# Shaping a nanobody against an HPt domain-containing protein

Our target is an HPt domain-containing protein from Gammaproteobacteria: MIIDRNRMRSMTKNNQKLISTVSQLFLNELPDMILNIEHAYQAANRDELANAVHRLKSGLGNFVTSDYYQEFSYIEMIARDNKPPIVPLDKWFDEWDHTKSKLDILSAELKEMAGI

Our starting nanobody is: EVQLLESGGGEVQPGGSLRLSCAASGFTFDDYGMSWYRQAPGKQREWVSSISNRGNTYYAESVKGRFTISRDNAKNTLYLQMSSLRAEDTAVYYCAKPKLVSGGALLGRPSSMYWGQGTLVTVKP

Predicted starting complex, target first:
Amino acid sequence: MIIDRNRMRSMTKNNQKLISTVSQLFLNELPDMILNIEHAYQAANRDELANAVHRLKSGLGNFVTSDYYQEFSYIEMIARDNKPPIVPLDKWFDEWDHTKSKLDILSAELKEMAGI
Amino acid sequence: EVQLLESGGGEVQPGGSLRLSCAASGFTFDDYGMSWYRQAPGKQREWVSSISNRGNTYYAESVKGRFTISRDNAKNTLYLQMSSLRAEDTAVYYCAKPKLVSGGALLGRPSSMYWGQGTLVTVKP
């Protein structure tokens, strides 16, 4: 499971309108967050890449399991390239591509919870 | 079924301008980021520009300041306004829609995108 349904329901006090609102806000912003990450990757700008990953990770923290969140923590760490051994950008992309593919599952689960 | 139909290509002199259009159907256009790619003869397909579902724009360094991507959600149409065209801009230009529900992947593999048939832009030397 990618979504942490129990935390979402607890944090919103099972308020369906609030669940729908926060889910819709995240879903509306998600394409831009992905584009920002991949734009930084194409520019080979590792600081901006890590910062863009961090911004997506921060948005996920309300919705996802601890395990999925930690995948993003790892991806952010290897993007920043400040601690040897330095992970080459093509290897970074392989990790990103794998973790990114699960965002479709998250999106479907958020739409279900939001009733949209 | 997803359909992307490009138009507006043609021949132009260096320094000239063209506007490409991509008519989209078969999906909720407003929910997706959209992209332009191009492929010059003998080269790999390369990313040119993207526009998010919210209208934020992104450009490859080689076209920044010369090309403008835009969208008209009421007409389900993506545009690329090209100006100050150079010989190296000669390519088949493709409209692309990501397959991911969450939005556009700027660097998606060809199998992760729906593609139009392309429209040829030729900038005479």
């Amino acid at each position: 499971m990618i979504i942490d349904r129990n935390r979402m329901r607890s944090m919103t006090k099972n308020n369906q309108k609030l669940i729908s609102t926060v889910s819709q806000l995240f879903l509306n912003e998600l394409p831009d967050m992905i584009l920002n990450i991949e734009h930084a990757y194409q520019a080979a700008n590792r600081d901006e890449l890590a910062n863009a990953v961090h911004r997506l990770k921060s948005g996920l923290g309300n919705f996802v399991t601890s395990d999925y969140y930690q995948e993003f923590s790892y991806i952010e760490m290897i993007a920043r390239d400040n601690k040897p051994p330095i992970v080459p950008l093509d290897k970074w992309f392989d990790e990103w591509d794998h973790t990114k593919s699960k965002l479709d599952i998250l999106s479907a689960e958020l739409k279900e919870m939001a009733g949209i | 079924e997803v359909q992307l139909l490009e138009s507006g290509g043609g021949e132009v002199q260096p320094g000239g301008s063209l506007r490409l259009s991509c008519a989209a159907s078969g999906f909720t256009f407003d929910d997706y980021g959209m992209s332009w790619y191009r492929q010059a003869p003998g080269k790999q397909r390369e990313w040119v520009s993207s526009i998010s579902n919210r209208g934020n724009t992104y450009y490859a360094e080689s076209v920044k300041g010369r090309f403008t991507i835009s969208r008209d959600n009421a007409k389900n149409t993506l545009y690329l306004q090209m100006s100050s065209l150079r010989a190296e801009d000669t390519a088949v230009y493709y409209c692309a829609k990501p397959k991911l529900v969450s939005g556009g992947a700027l660097l998606g593999r060809p199998s992760s995108m729906y593609w139009g048939q392309g429209t040829l832009v030729t900038v005479k030397p």

The site is helical. The binder's CDR2 meets the target from Asn28 to His39, while CDR3 reaches target Glu38, Tyr41, Phe93, Asp97 and Asp104, among others. Numbering runs sequentially along each chain, without an antibody scheme.

Every structure here, and the effect of every substitution, is computed rather than measured. Each mutant is built on, and compared with, the best design so far, which we call the template.

## 1. Leu100 to Glu

We begin in CDR3, where Leu100 to Glu is expected to enhance affinity. Both side chains rest against target Asp104, and glutamate brings an awkward like charge. The benefit may lie next door: binder Val101 now meets target Asp104, and the Ser102 backbone hydrogen-bonds to target Lys100. We keep Glu100.

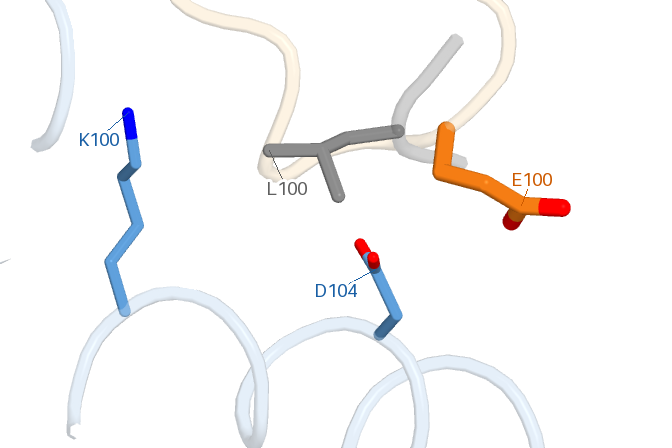
Leu100 to Glu, with the old side chain gray, the new one orange, and target Lys100 and Asp104 blue. Throughout, dashed lines are the polar contacts of just the one model drawn; the text goes by what most predictions agree on, which may be fewer bonds.

## 2. Asn56 to His, Ser102 to Arg

Together, Asn56 to His and Ser102 to Arg are predicted to diminish binding sharply. In the template, Asn56 in CDR2 hydrogen-bonds to target Asp32, and Ser102 in CDR3 to target Lys100 and Asp104. Larger residues may not fit, but the mutant cannot be placed reliably, and we cannot separate the two effects.

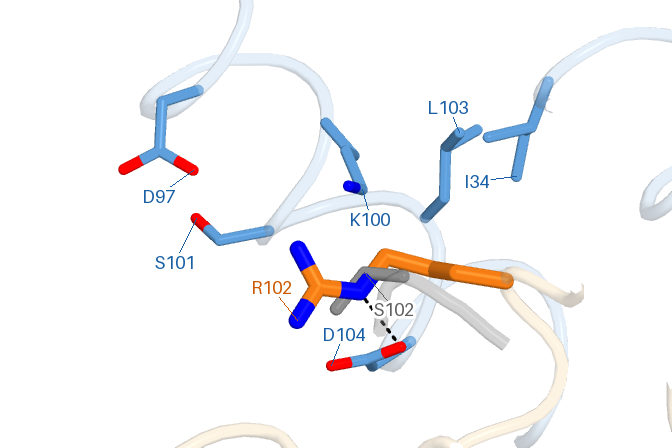
Ser102 to Arg, with target Asp97, Lys100 and Asp104.

## 3. Val101 to Glu

With Val101 to Glu, predicted binding is greatly reduced. Valine nestles against target Leu30, Pro31, Leu103 and Asp104, whereas glutamate yields no trustworthy arrangement. A largely nonpolar patch with an acidic edge is probably a poor home for a negative charge.

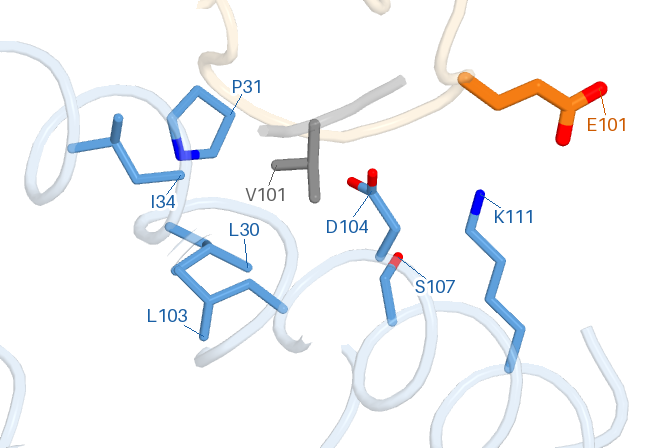
Val101 to Glu, laid onto the template's pose, with target Leu30, Pro31, Leu103 and Asp104.

## 4. Leu107 to Val

Further along CDR3, Leu107 to Val leaves predicted binding essentially unchanged. Valine trades target Glu38 for Gln42 but still reaches the target's aromatic Tyr41 and Phe93, which may suffice. The template retains leucine.

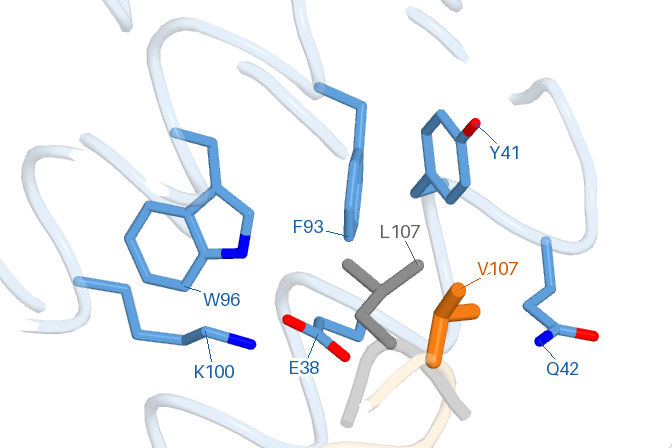
Leu107 to Val, with target Glu38, Tyr41, Gln42 and Phe93.

## 5. Gly33 to Pro, Arg54 to Asn

Pair Gly33 to Pro with Arg54 to Asn, and the nanobody is predicted to bind more tightly. In CDR1, glycine has no lasting contact, while proline lays its ring against target Pro31. In CDR2, position 54 exchanges a salt bridge with target Glu29 for hydrogen bonds to target Asn28 and Asp32. Either substitution could be responsible, and both join the template.

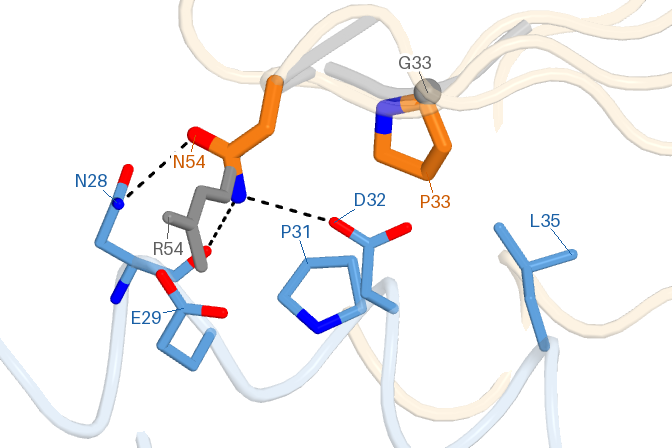
Gly33 to Pro and Arg54 to Asn, with target Asn28, Glu29, Pro31 and Asp32.

## 6. Leu106 to Lys, Leu107 to Asn

For Leu106 to Lys with Leu107 to Asn, the predicted effect is strongly negative. Lysine keeps the backbone hydrogen bond to target Glu38 but leaves target Leu35 and His39. Asparagine holds none of Leu107's contacts, and the binder's Trp47 and Tyr59 also release target His39. Lost nonpolar packing is a plausible cause, though neither substitution is tested alone.

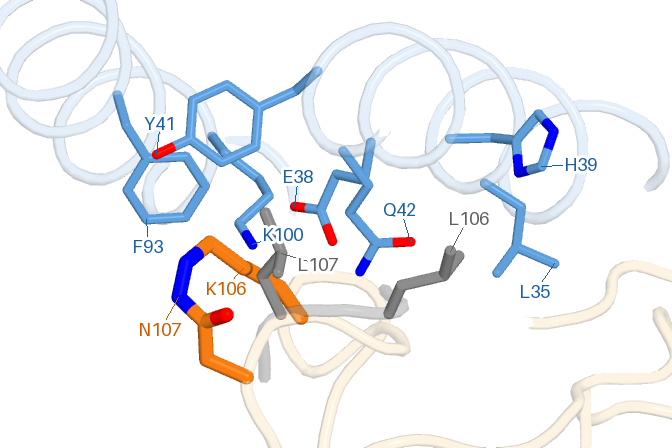
Leu106 to Lys and Leu107 to Asn, with target Leu35, Glu38, Tyr41 and Phe93.

## 7. Ser102 to Gly

Ser102 to Gly is expected to reduce affinity. Serine hydrogen-bonds to target Asp104 through both hydroxyl and backbone, while glycine only grazes that surface. Binder Glu100 gains a salt bridge to target Lys111, apparently too little compensation, so serine stays.

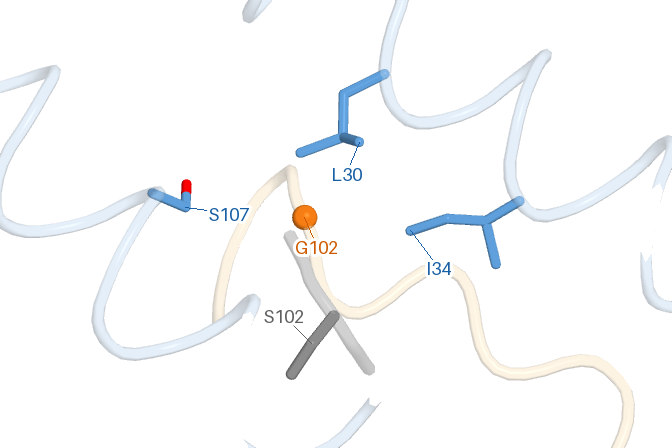
Ser102 to Gly, the template laid onto the new pose, with target Leu30, Ile34 and Ser107.

## 8. Leu106 to Tyr

The Leu106 to Tyr mutant is predicted to bind more weakly. Leucine lies against target Leu35, Glu38 and His39, with its backbone bonded to that glutamate. Tyrosine loses the bond and merely brushes the first two, suggesting that its bulky ring fits poorly.

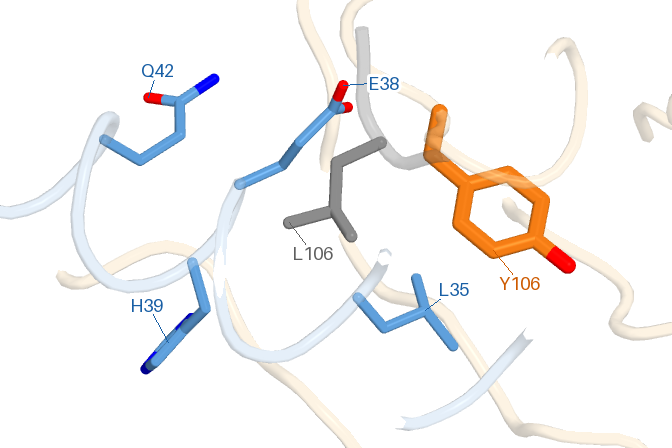
Leu106 to Tyr, with target Leu35, Glu38 and His39.

## 9. Leu106 to Gly

At the same position, Leu106 to Gly is predicted to boost binding. Glycine makes almost no contact, but the backbone bond to target Glu38 passes to binder Ala105, and binder Ser50 now meets target Leu35. Perhaps a small, flexible residue lets the loop settle more comfortably. We carry Gly106 forward.

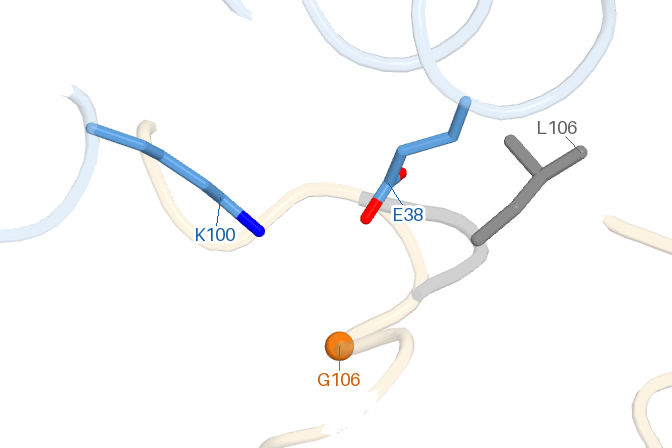
Leu106 to Gly, the previous template laid onto the new pose, with target Glu38 and Lys100.

## 10. Gly103 to Trp, Ala105 to Asn

Combining Gly103 to Trp with Ala105 to Asn is expected to reduce affinity greatly. The original residues make backbone hydrogen bonds to target Lys100 and Glu38, respectively. Neither replacement keeps a stable contact, and the binder shifts position. The loop may lack room for one or both.

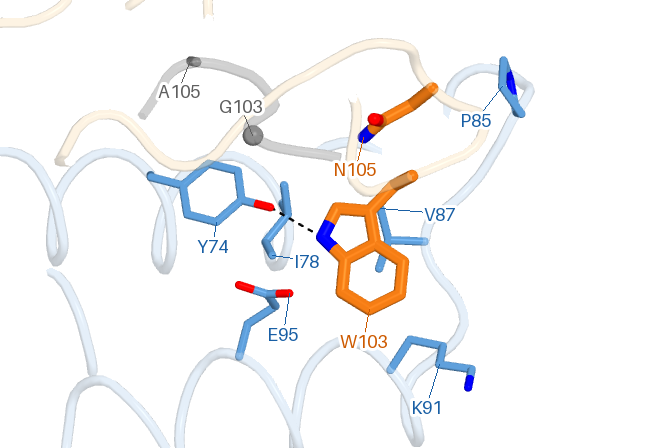
Gly103 to Trp and Ala105 to Asn, the template laid onto the new pose, with target Tyr74, Ile78 and Val87.

## 11. Ser52 to Asn

Back in CDR2, Ser52 to Asn has a strongly negative predicted effect. Both residues hydrogen-bond to target Asp32, but look at the neighbor: binder Asn53 loses its hold on target Asn28 and Pro31. The longer side chain seems to keep its own bond at Asn53's expense.

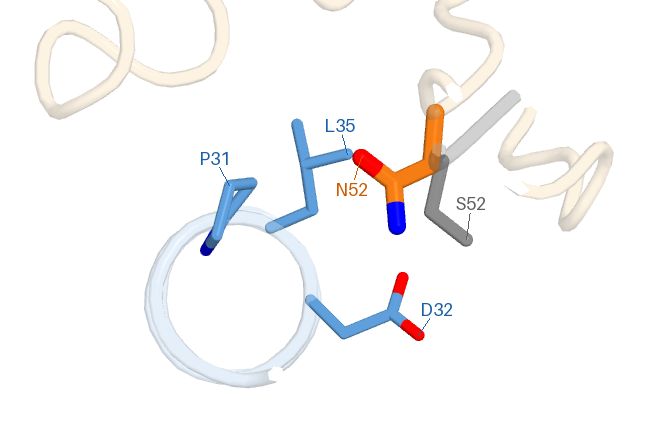
Ser52 to Asn, with target Pro31, Asp32 and Leu35.

## 12. Ala105 to Leu

After Ala105 to Leu, predicted binding is about the same. Leucine preserves the backbone bond to target Glu38 and adds packing there and on target Leu35. Meanwhile, binder Leu107 and Ser50 lose those respective contacts, so gains and losses may cancel. Alanine stays.

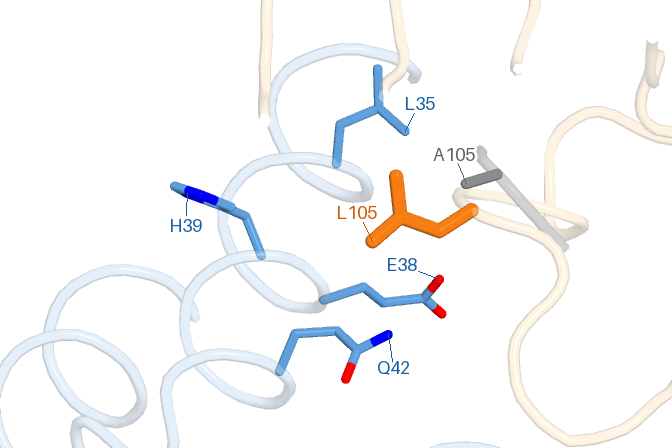
Ala105 to Leu, with target Leu35 and Glu38.

## 13. Leu107 to Val

On the current template, Leu107 to Val is predicted to diminish binding. Valine keeps target Glu38 and Gln42 and gains Tyr41, but loses Phe93. In mutant 4 it still reaches that ring, which may explain why one substitution fares differently in two backgrounds.

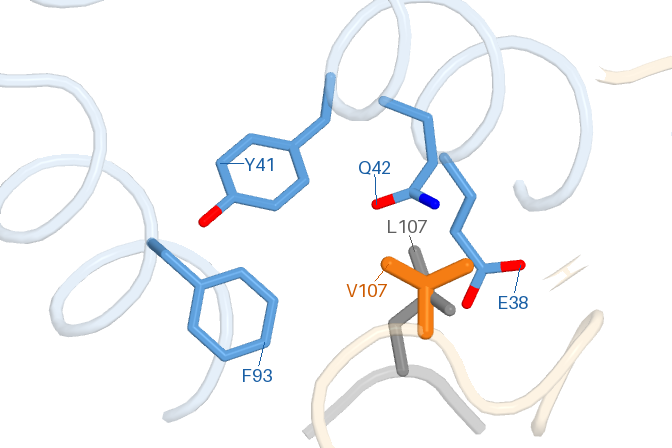
Leu107 to Val, with target Glu38, Tyr41, Gln42 and Phe93.

## 14. Ser50 to Thr

With Ser50 to Thr in CDR2, predicted binding is reduced. Threonine adds a methyl group, yet both residues sit against target Leu35, so the contacts do not explain this result.

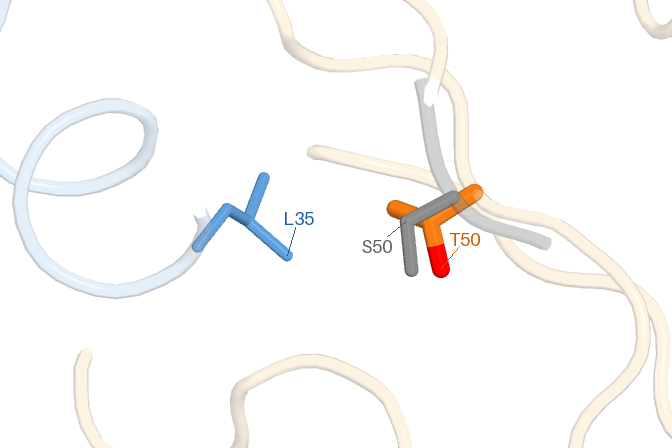
Ser50 to Thr, with target Leu35.

## 15. Asn53 to His

The Asn53 to His mutant is predicted to bind far more weakly. Histidine preserves the hydrogen bonds to target Asn28 and the contact with target Pro31. However, binder Pro33 loses that proline, and binder Asn54 loses a bond to target Asn28. The ring may crowd its neighbors.

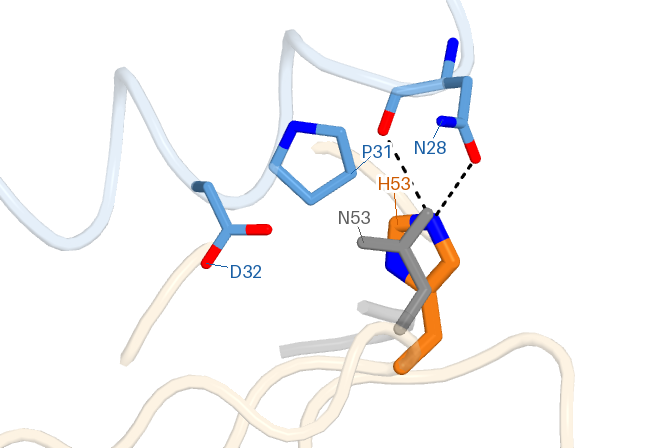
Asn53 to His, with target Asn28, Pro31 and Asp32.

## What this target wants

Our best design is mutant 9, which carries Gly33 to Pro, Arg54 to Asn, Leu100 to Glu and Leu106 to Gly, and is predicted to bind far more tightly than the start: EVQLLESGGGEVQPGGSLRLSCAASGFTFDDYPMSWYRQAPGKQREWVSSISNNGNTYYAESVKGRFTISRDNAKNTLYLQMSSLRAEDTAVYYCAKPKEVSGGAGLGRPSSMYWGQGTLVTVKP

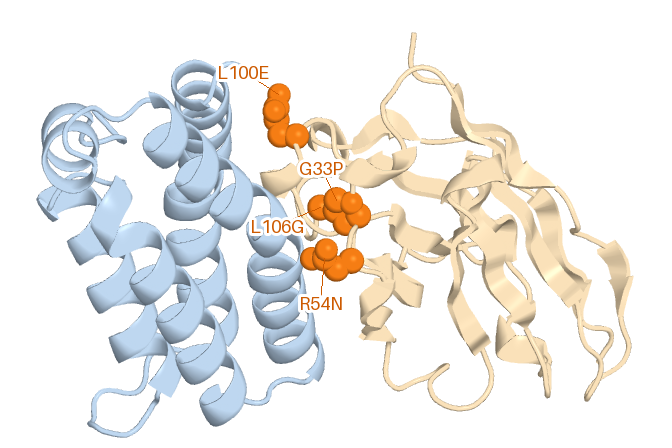
The final complex, with the target pale blue, the binder pale orange, and side chains that differ from the start as orange spheres.

Around target Asn28 and Asp32, the predictions favor compact hydrogen-bonding residues: the binder's Ser52, Asn53, Asn54 and Asn56. Beside them, Pro33, Trp47, Ser50 and Tyr58 cover target Pro31, Leu35, His39 and Gln42.

In CDR3, they favor glutamate over leucine at 100, nonpolar Val101, Ser102 bonding to target Asp104, and glycine at 106. The backbones of Gly103 and Ala105 hold target Lys100 and Glu38, Leu107 reaches target Phe93, and Arg109 pairs with target Asp97.

They disfavor negative charge at 101, an aromatic ring at 106, polar residues at 106 and 107 together, and extra bulk at 50, 52 or 53, even when the new side chain keeps all its own contacts.